# Designing a minibinder for nucleoid-associated protein ER308_07785

The target was the bacterial nucleoid-associated protein ER308_07785.

Target sequence: MDPQMMRQAQEMQAKLEQAQQQIAAADVSGSAGGGMVTVTLNGTGSEARAVEISPDVVDPEDVEMLQDLVVAAVNEALRAANEYEQDQLGGLAGELGLPPGMV

Starting minibinder: MDVIREIVDELIESGFSPRFARLVYHYMRILLARAGPEDREEIIEFARRLVERLIERRRRRRR

Predicted structure:
């Protein structure tokens, strides 16, 4: 390969590796019930990091409400992670000379 | 046969997002278009090494 082209490819390899590491290390959260349940995932949505549940929604006679809130919080966290990754990779696509929407 | 697609598909099989894999794929296709046919094998090897590094670094974090 042309030496200038090889240099550009190696710089881009470093940016790809850095972006993936940063996205995977980031925390992204989703909540339900006005904050009564909060789920935190990493930026790729591949790892759950934390669940916070307010004691106010812990009722042994109404477990279904808690289950619904957890599902809602997980789904909000997944949506937030997808949006976060899309924003990060869209920025990197711009640096590569690609339209952000291509990804 | 699209060898770049096959190499990049290993990212998806290893748990990387399809969005990230598509970004890598399109970048490698741009390099192929710029380099011409005599450099094709070198670019394919670069793509293979890049994907291997990405997968290896992900595995280290999980362990």
């Amino acid at each position: 390969m042309d030496p200038q082209m090889m240099r550009q490819a190696q710089e881009m390899q470093a940016k790809l590796e850095q972006a993936q590491q940063q996205i995977a290390a980031a925390d992204v959260s989703g909540s339900a019930g006005g904050g009564m349940v909060t789920v935190t995932l990493n930026g790729t949505g591949s790892e759950a990091r934390a669940v916070e549940i307010s004691p106010d929604v812990v009722d042994p006679e109404d477990v279904e409400m808690l289950q619904d809130l957890v599902v809602a919080a997980v789904n909000e966290a997944l949506r937030a992670a997808n949006e976060y990754e899309q924003d990060q990779l869209g920025g990197l696509a711009g640096e590569l000379g690609l339209p952000p929407g291509m990804v | 046969m699209d060898v770049i697609r096959e190499i990049v598909d290993e990212l998806i099989e290893s748990g990387f997002s399809p969005r990230f894999a598509r970004l890598v794929y399109h970048y490698m296709r741009i390099l192929l278009a710029r380099a011409g046919p005599e450099d094709r094998e070198e670019i394919i090897e670069f793509a293979r090494r890049l994907v291997e590094r990405l997968i290896e670094r992900r595995r280290r974090r999980r362990r």

All structures and outcomes here were predicted by computation, not measured.

## The binder's second helix and its neighbors

The first candidate was R19V+R22I. In the starting design, which served as the reference, binder Arg19 formed a salt bridge with target Glu85, hydrogen-bonded to Asn82 and the Val103 backbone, and lay against Gln86, Leu89 and Val103. Binder Arg22 also bonded to that backbone. Against the reference, the variant was predicted to bind far more weakly. Val19 reached only target Val103, and Ile22 made no lasting contact. The pair probably gave up polar bonds without adding enough packing in return.

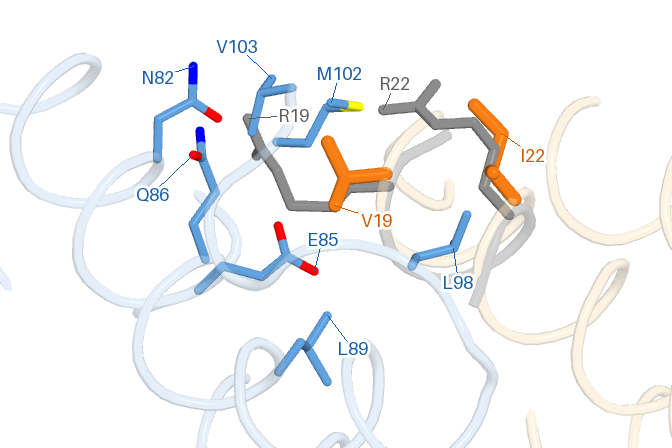
R19V+R22I near target Glu85, Leu89 and Val103, with old side chains in gray, new ones in orange and target residues in blue. Here and below, any dashes link polar atoms that lie close in one sampled model; the text counts only contacts that most of the models share.

F20Y+E42L replaced binder Phe20, which rested on target Leu16, Gln20 and Leu89, and binder Glu42, which touched target Met1 and bonded to its backbone. The predictions classed this as roughly affinity-neutral. Tyr20 stayed against target Gln20 and Leu89 and hydrogen-bonded to the Leu16 backbone, while Leu42 only grazed Met1. Keeping an aromatic ring likely preserved the fit.

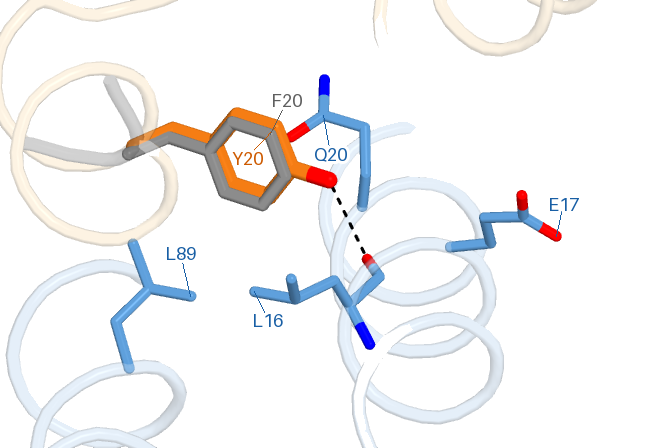
F20Y beside target Leu16, Gln20 and Leu89.

R19P+F20E removed both binder Arg19's network around target Glu85 and the ring that sat on target Leu16 and Leu89. What this did was sharply reduce predicted binding. No reliable pose emerged, so any explanation is tentative: proline can disrupt a helix, and glutamate is costly to bury against leucines.

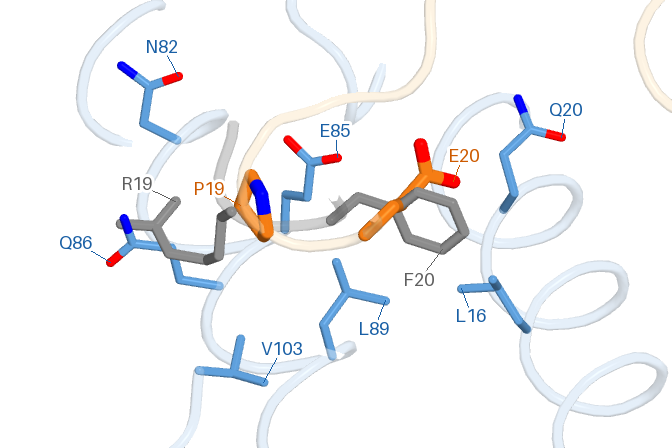
R19P+F20E with target Leu16, Gln20, Glu85 and Leu89.

F20R+L31I changed the same ring along with binder Leu31, which touched target Ala9. Following these substitutions, modelled binding fell steeply, and the binder again could not be placed with confidence. A charge at position 20 plausibly suited the target's leucines poorly, though Ile31 may have contributed.

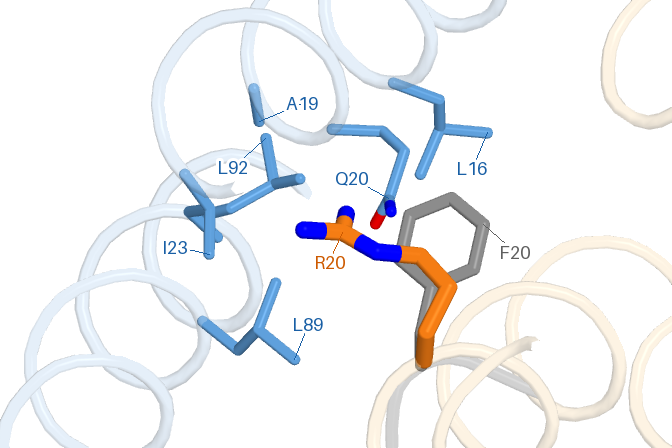
F20R laid onto the reference pose, near target Leu16, Gln20 and Leu89.

L31S+R34N altered binder Leu31, on target Ala9, and binder Arg34, on target Met5. This variant was expected to bind more weakly than the reference. Neither new residue held on to the target. Binder Leu23 and His26 also lost contacts with target leucines, although the third helix gained some. Small polar side chains may have left this end of the second helix poorly supported.

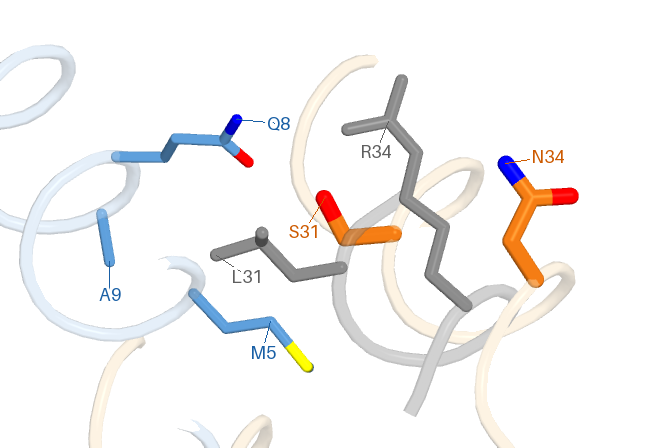
L31S+R34N opposite target Met5, Gln8 and Ala9.

In Y27R+R57F, the outgoing binder residues were Tyr27, which lay on target Met12 and Leu96, and Arg57, which formed a salt bridge with target Glu17. The computed verdict was strongly affinity-reducing, with no trustworthy pose. Each substitution arguably mismatched its surroundings, putting a charge by a hydrophobic patch and a hydrophobic ring by an acid.

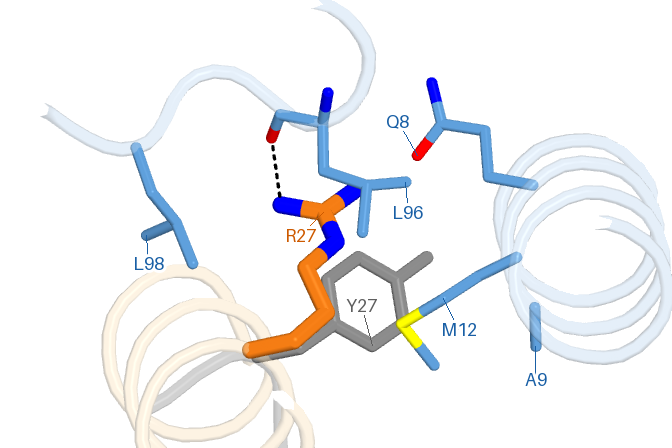
Y27R near target Met12, Leu96 and Leu98.

R34A+F46Y changed binder Arg34, on target Met5, and binder Phe46, on target Ala9 and Gln13. In effect, it left predicted binding as it was. Ala34 just brushed Met5, while Tyr46 kept the ring's contacts and added hydrogen bonds to Gln13 and the Ala9 backbone. Either both changes mattered little or they cancelled out.

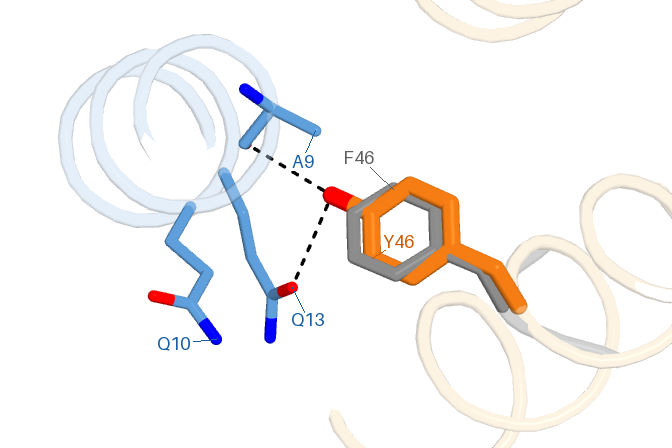
F46Y beside target Ala9, Gln10 and Gln13.

I30L+L31K replaced binder Ile30, against target Leu98, and binder Leu31, against target Ala9. After this change, predicted binding was reduced. Leu30 still met Leu98, but Lys31 found no stable partner, and binder Asp39 and Ile43 stopped packing against target Met1. Losing the hydrophobic contact at position 31 seemed the likelier cause.

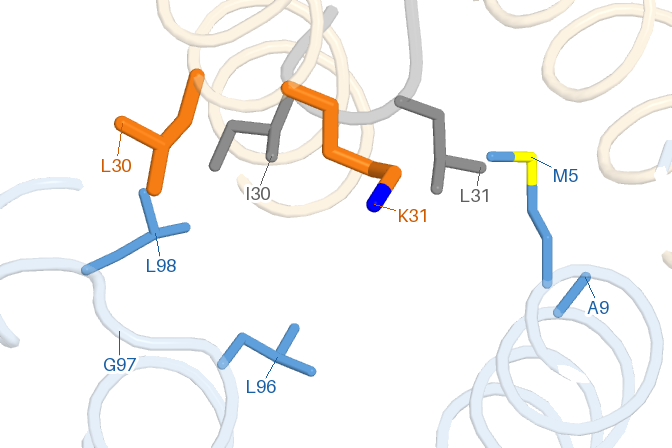
I30L+L31K near target Ala9, Leu96 and Leu98.

## Both helices and the loop between them

H26L+R57Q changed binder His26, which touched target Leu98 and Met102, and binder Arg57, the partner of target Glu17. Compared with the reference, the variant was predicted to bind more tightly, and it became the new reference. Leu26 sat on Leu98. Gln57 traded the salt bridge for packing and hydrogen bonds with target Gln21 and Glu17, the latter through its backbone. Leucine probably suited the hydrophobic patch and glutamine the polar one, but their contributions could not be separated.

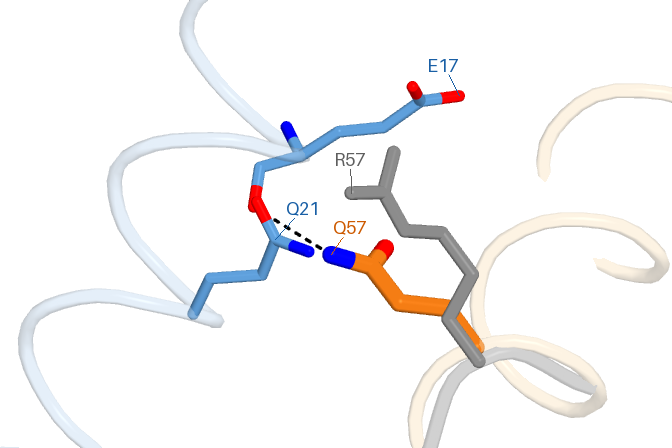
R57Q beside target Glu17 and Gln21.

Next came Y27H+L31Y. Binder Tyr27 now touched target Ala9, Met12 and Leu96 and bonded to the Ala9 backbone, while binder Leu31 also touched Ala9. The predictions rated the pair strongly affinity-reducing. His27 kept Met12 and Leu96 but lost Ala9. Tyr31 spread across target Met5, Gln8 and Ala9, adding backbone hydrogen bonds. These contacts did not readily explain so large a drop, though histidine may have filled the site less well than tyrosine.

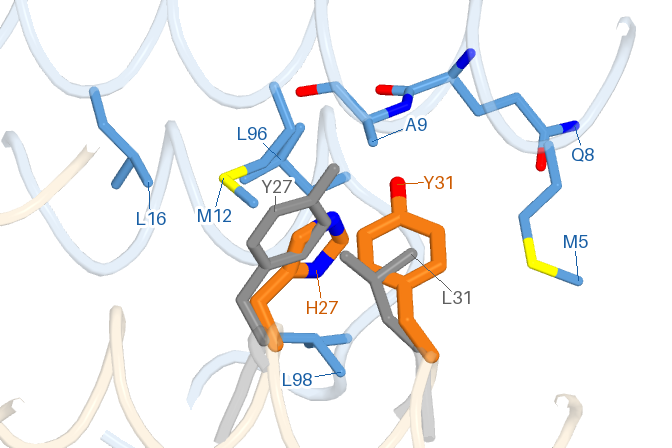
Y27H+L31Y with target Met5, Gln8, Ala9, Met12 and Leu96.

F20N+A35W took the binder's ring away from target Leu16, Gln20 and Leu89 and enlarged binder Ala35, a loop residue on target Met5. The net effect was to lower expected binding. Asn20 scarcely reached target Gln20, while Trp35 covered Met5, Gln8 and Ala9. The binder shifted, breaking the bond from its Ser17 to target Glu85. Removing bulk at one end and adding it at the other may have tipped it out of position.

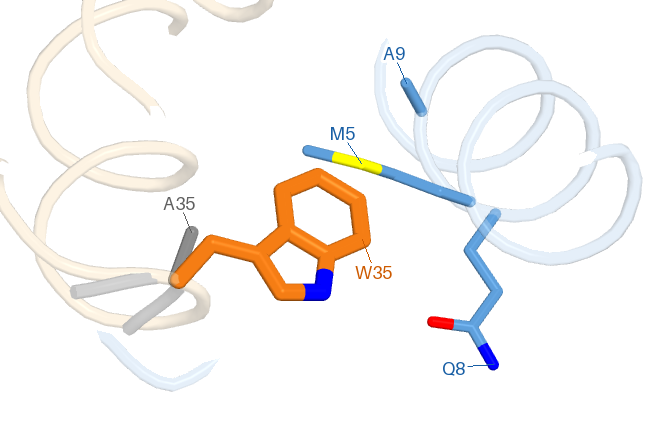
A35W near target Met5, Gln8 and Ala9, with the old binder laid onto the new pose.

F20Q+F46Y again replaced binder Phe20, along with binder Phe46, on target Ala9 and Gln13. With these substitutions, modelled binding was greatly reduced. The binder's new Gln20 touched only target Leu89, while Tyr46 formed the same hydrogen bonds as before. Since F46Y had appeared in a neutral candidate, the missing ring at position 20 was the main suspect.

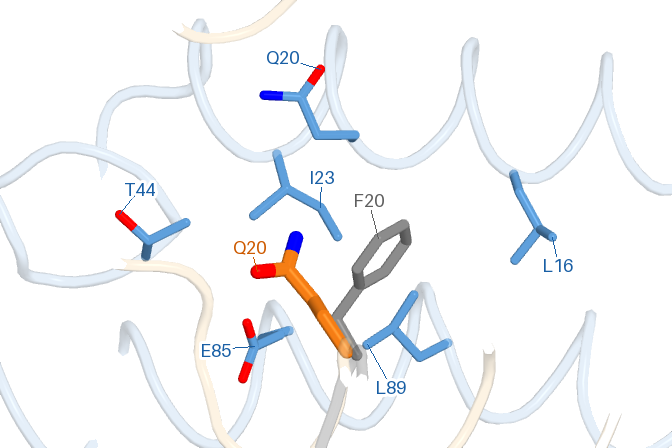
F20Q with target Leu16, Gln20 and Leu89.

## The third helix and the surface around target Leu16

D39W+R53K changed binder Asp39, which touched target Met1 and bonded to its backbone, and binder Arg53, which paired with target Glu17. Variant and reference were predicted to bind about equally, so the reference stayed. Trp39 rested on Met1 and Lys53 kept the salt bridge, suggesting that either positive side chain could serve there.

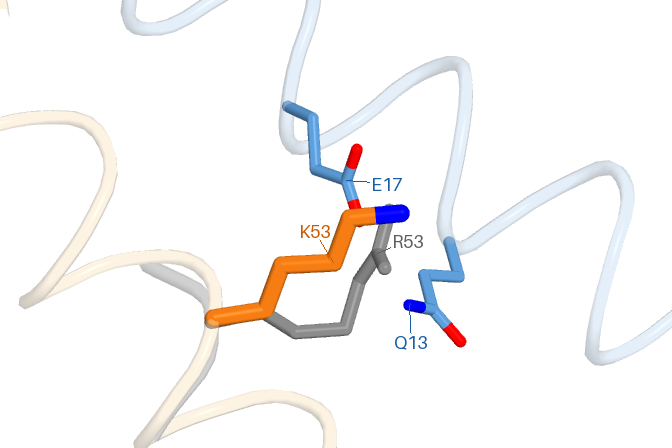
R53K near target Gln13 and Glu17.

R58Q+R61L replaced binder Arg58 and Arg61, which only skimmed target Gln20 and Gln21, respectively. This candidate was computed to be affinity-enhancing and took over as the reference. Gln58 remained peripheral, but Leu61 settled against both target glutamines. Binder Leu50 and Leu54 also gained contact with target Leu16. Leu61 may have seated the helix more snugly, though it was never tried alone.

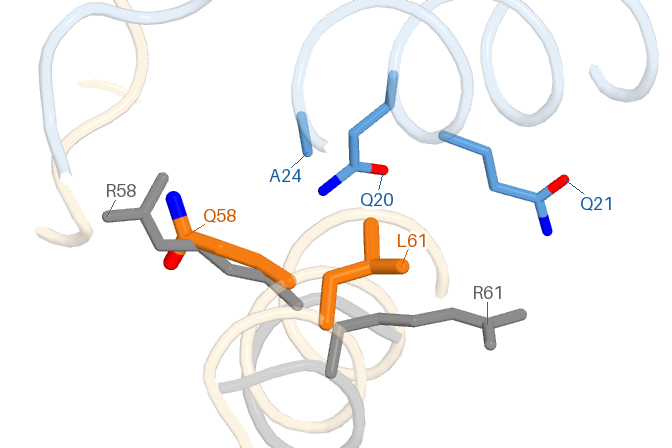
R58Q+R61L opposite target Gln20, Gln21 and Ala24.

R19I+F20W changed binder Arg19, still bonded to target Asn82 and Glu85, and binder Phe20, still on target Leu16, Gln20 and Leu89. Together they boosted predicted binding and were carried forward. Ile19 gave up the polar bonds but retained packing on target Gln86, Leu89 and Val103, more than valine had managed. Trp20 kept the ring's contacts and hydrogen-bonded to Glu85, presumably through its ring nitrogen. That bond may have helped offset the lost salt bridge.

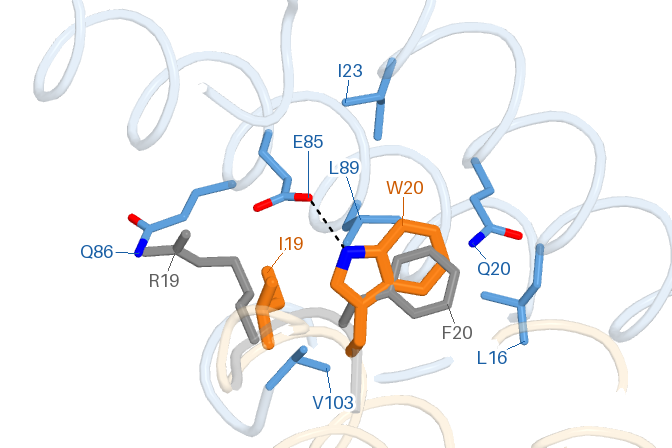
R19I+F20W with target Leu16, Gln20, Glu85, Leu89 and Val103.

A35L+L50F enlarged binder Ala35, on target Met5, and binder Leu50, on target Met12, Gln13 and Leu16. Following the change, predicted binding was reduced. Leu35 reached target Met1 as well, and Phe50 kept the same partners. However, binder Leu23 lost target Leu16 and Leu98, and binder Tyr27 lost Leu96. The added bulk may have pushed the second helix off its hydrophobic contacts.

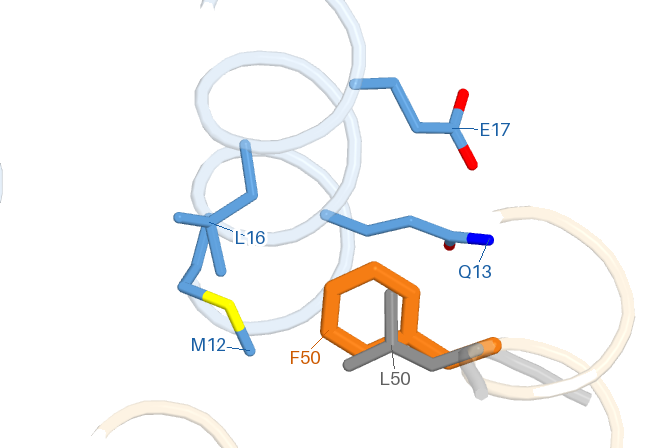
L50F beside target Met12, Gln13 and Leu16.

## What the target wants from a binder

The best design combined H26L+R57Q, R58Q+R61L and R19I+F20W. It had a confidently modelled interface and was predicted to bind far better than the start.

Final minibinder: MDVIREIVDELIESGFSPIWARLVYLYMRILLARAGPEDREEIIEFARRLVERLIEQQRRLRR

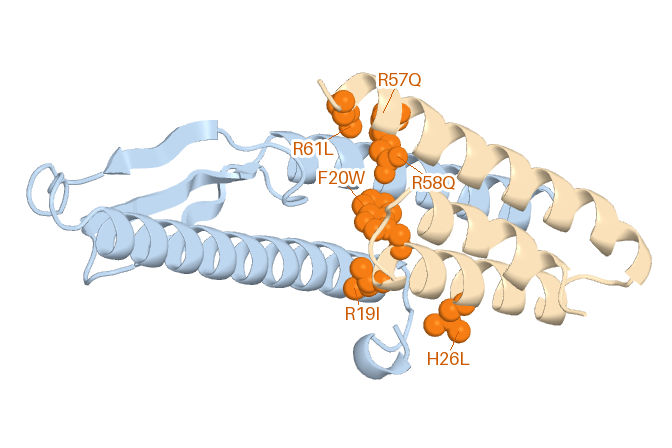
The final complex, with the target in pale blue, the binder in pale orange and side chains that differ from the start as orange spheres.

The predictions favor a hydrophobic face on the binder's second helix. Position 20 needs an aromatic ring against target Leu16, Gln20 and Leu89, with tryptophan also reaching Glu85. Alongside tryptophan, isoleucine can replace arginine at position 19. Binder Leu23, Leu26 and Tyr27 cover the patch that includes target Met12, Leu96 and Leu98.

On the third helix, they favor an aromatic at position 46 over target Ala9 and Gln13, leucines at 50 and 54 against Leu16, and a positive charge at 53 for Glu17. Glutamine at 57 and leucine at 61 suit target Gln20 and Gln21.

The predictions argue against non-aromatic polar or charged residues at binder position 20, proline at 19, replacing Tyr27 or Leu31, and extra bulk at 35 or 50. Because substitutions always came in pairs, these preferences remain inferences, best supported at position 20.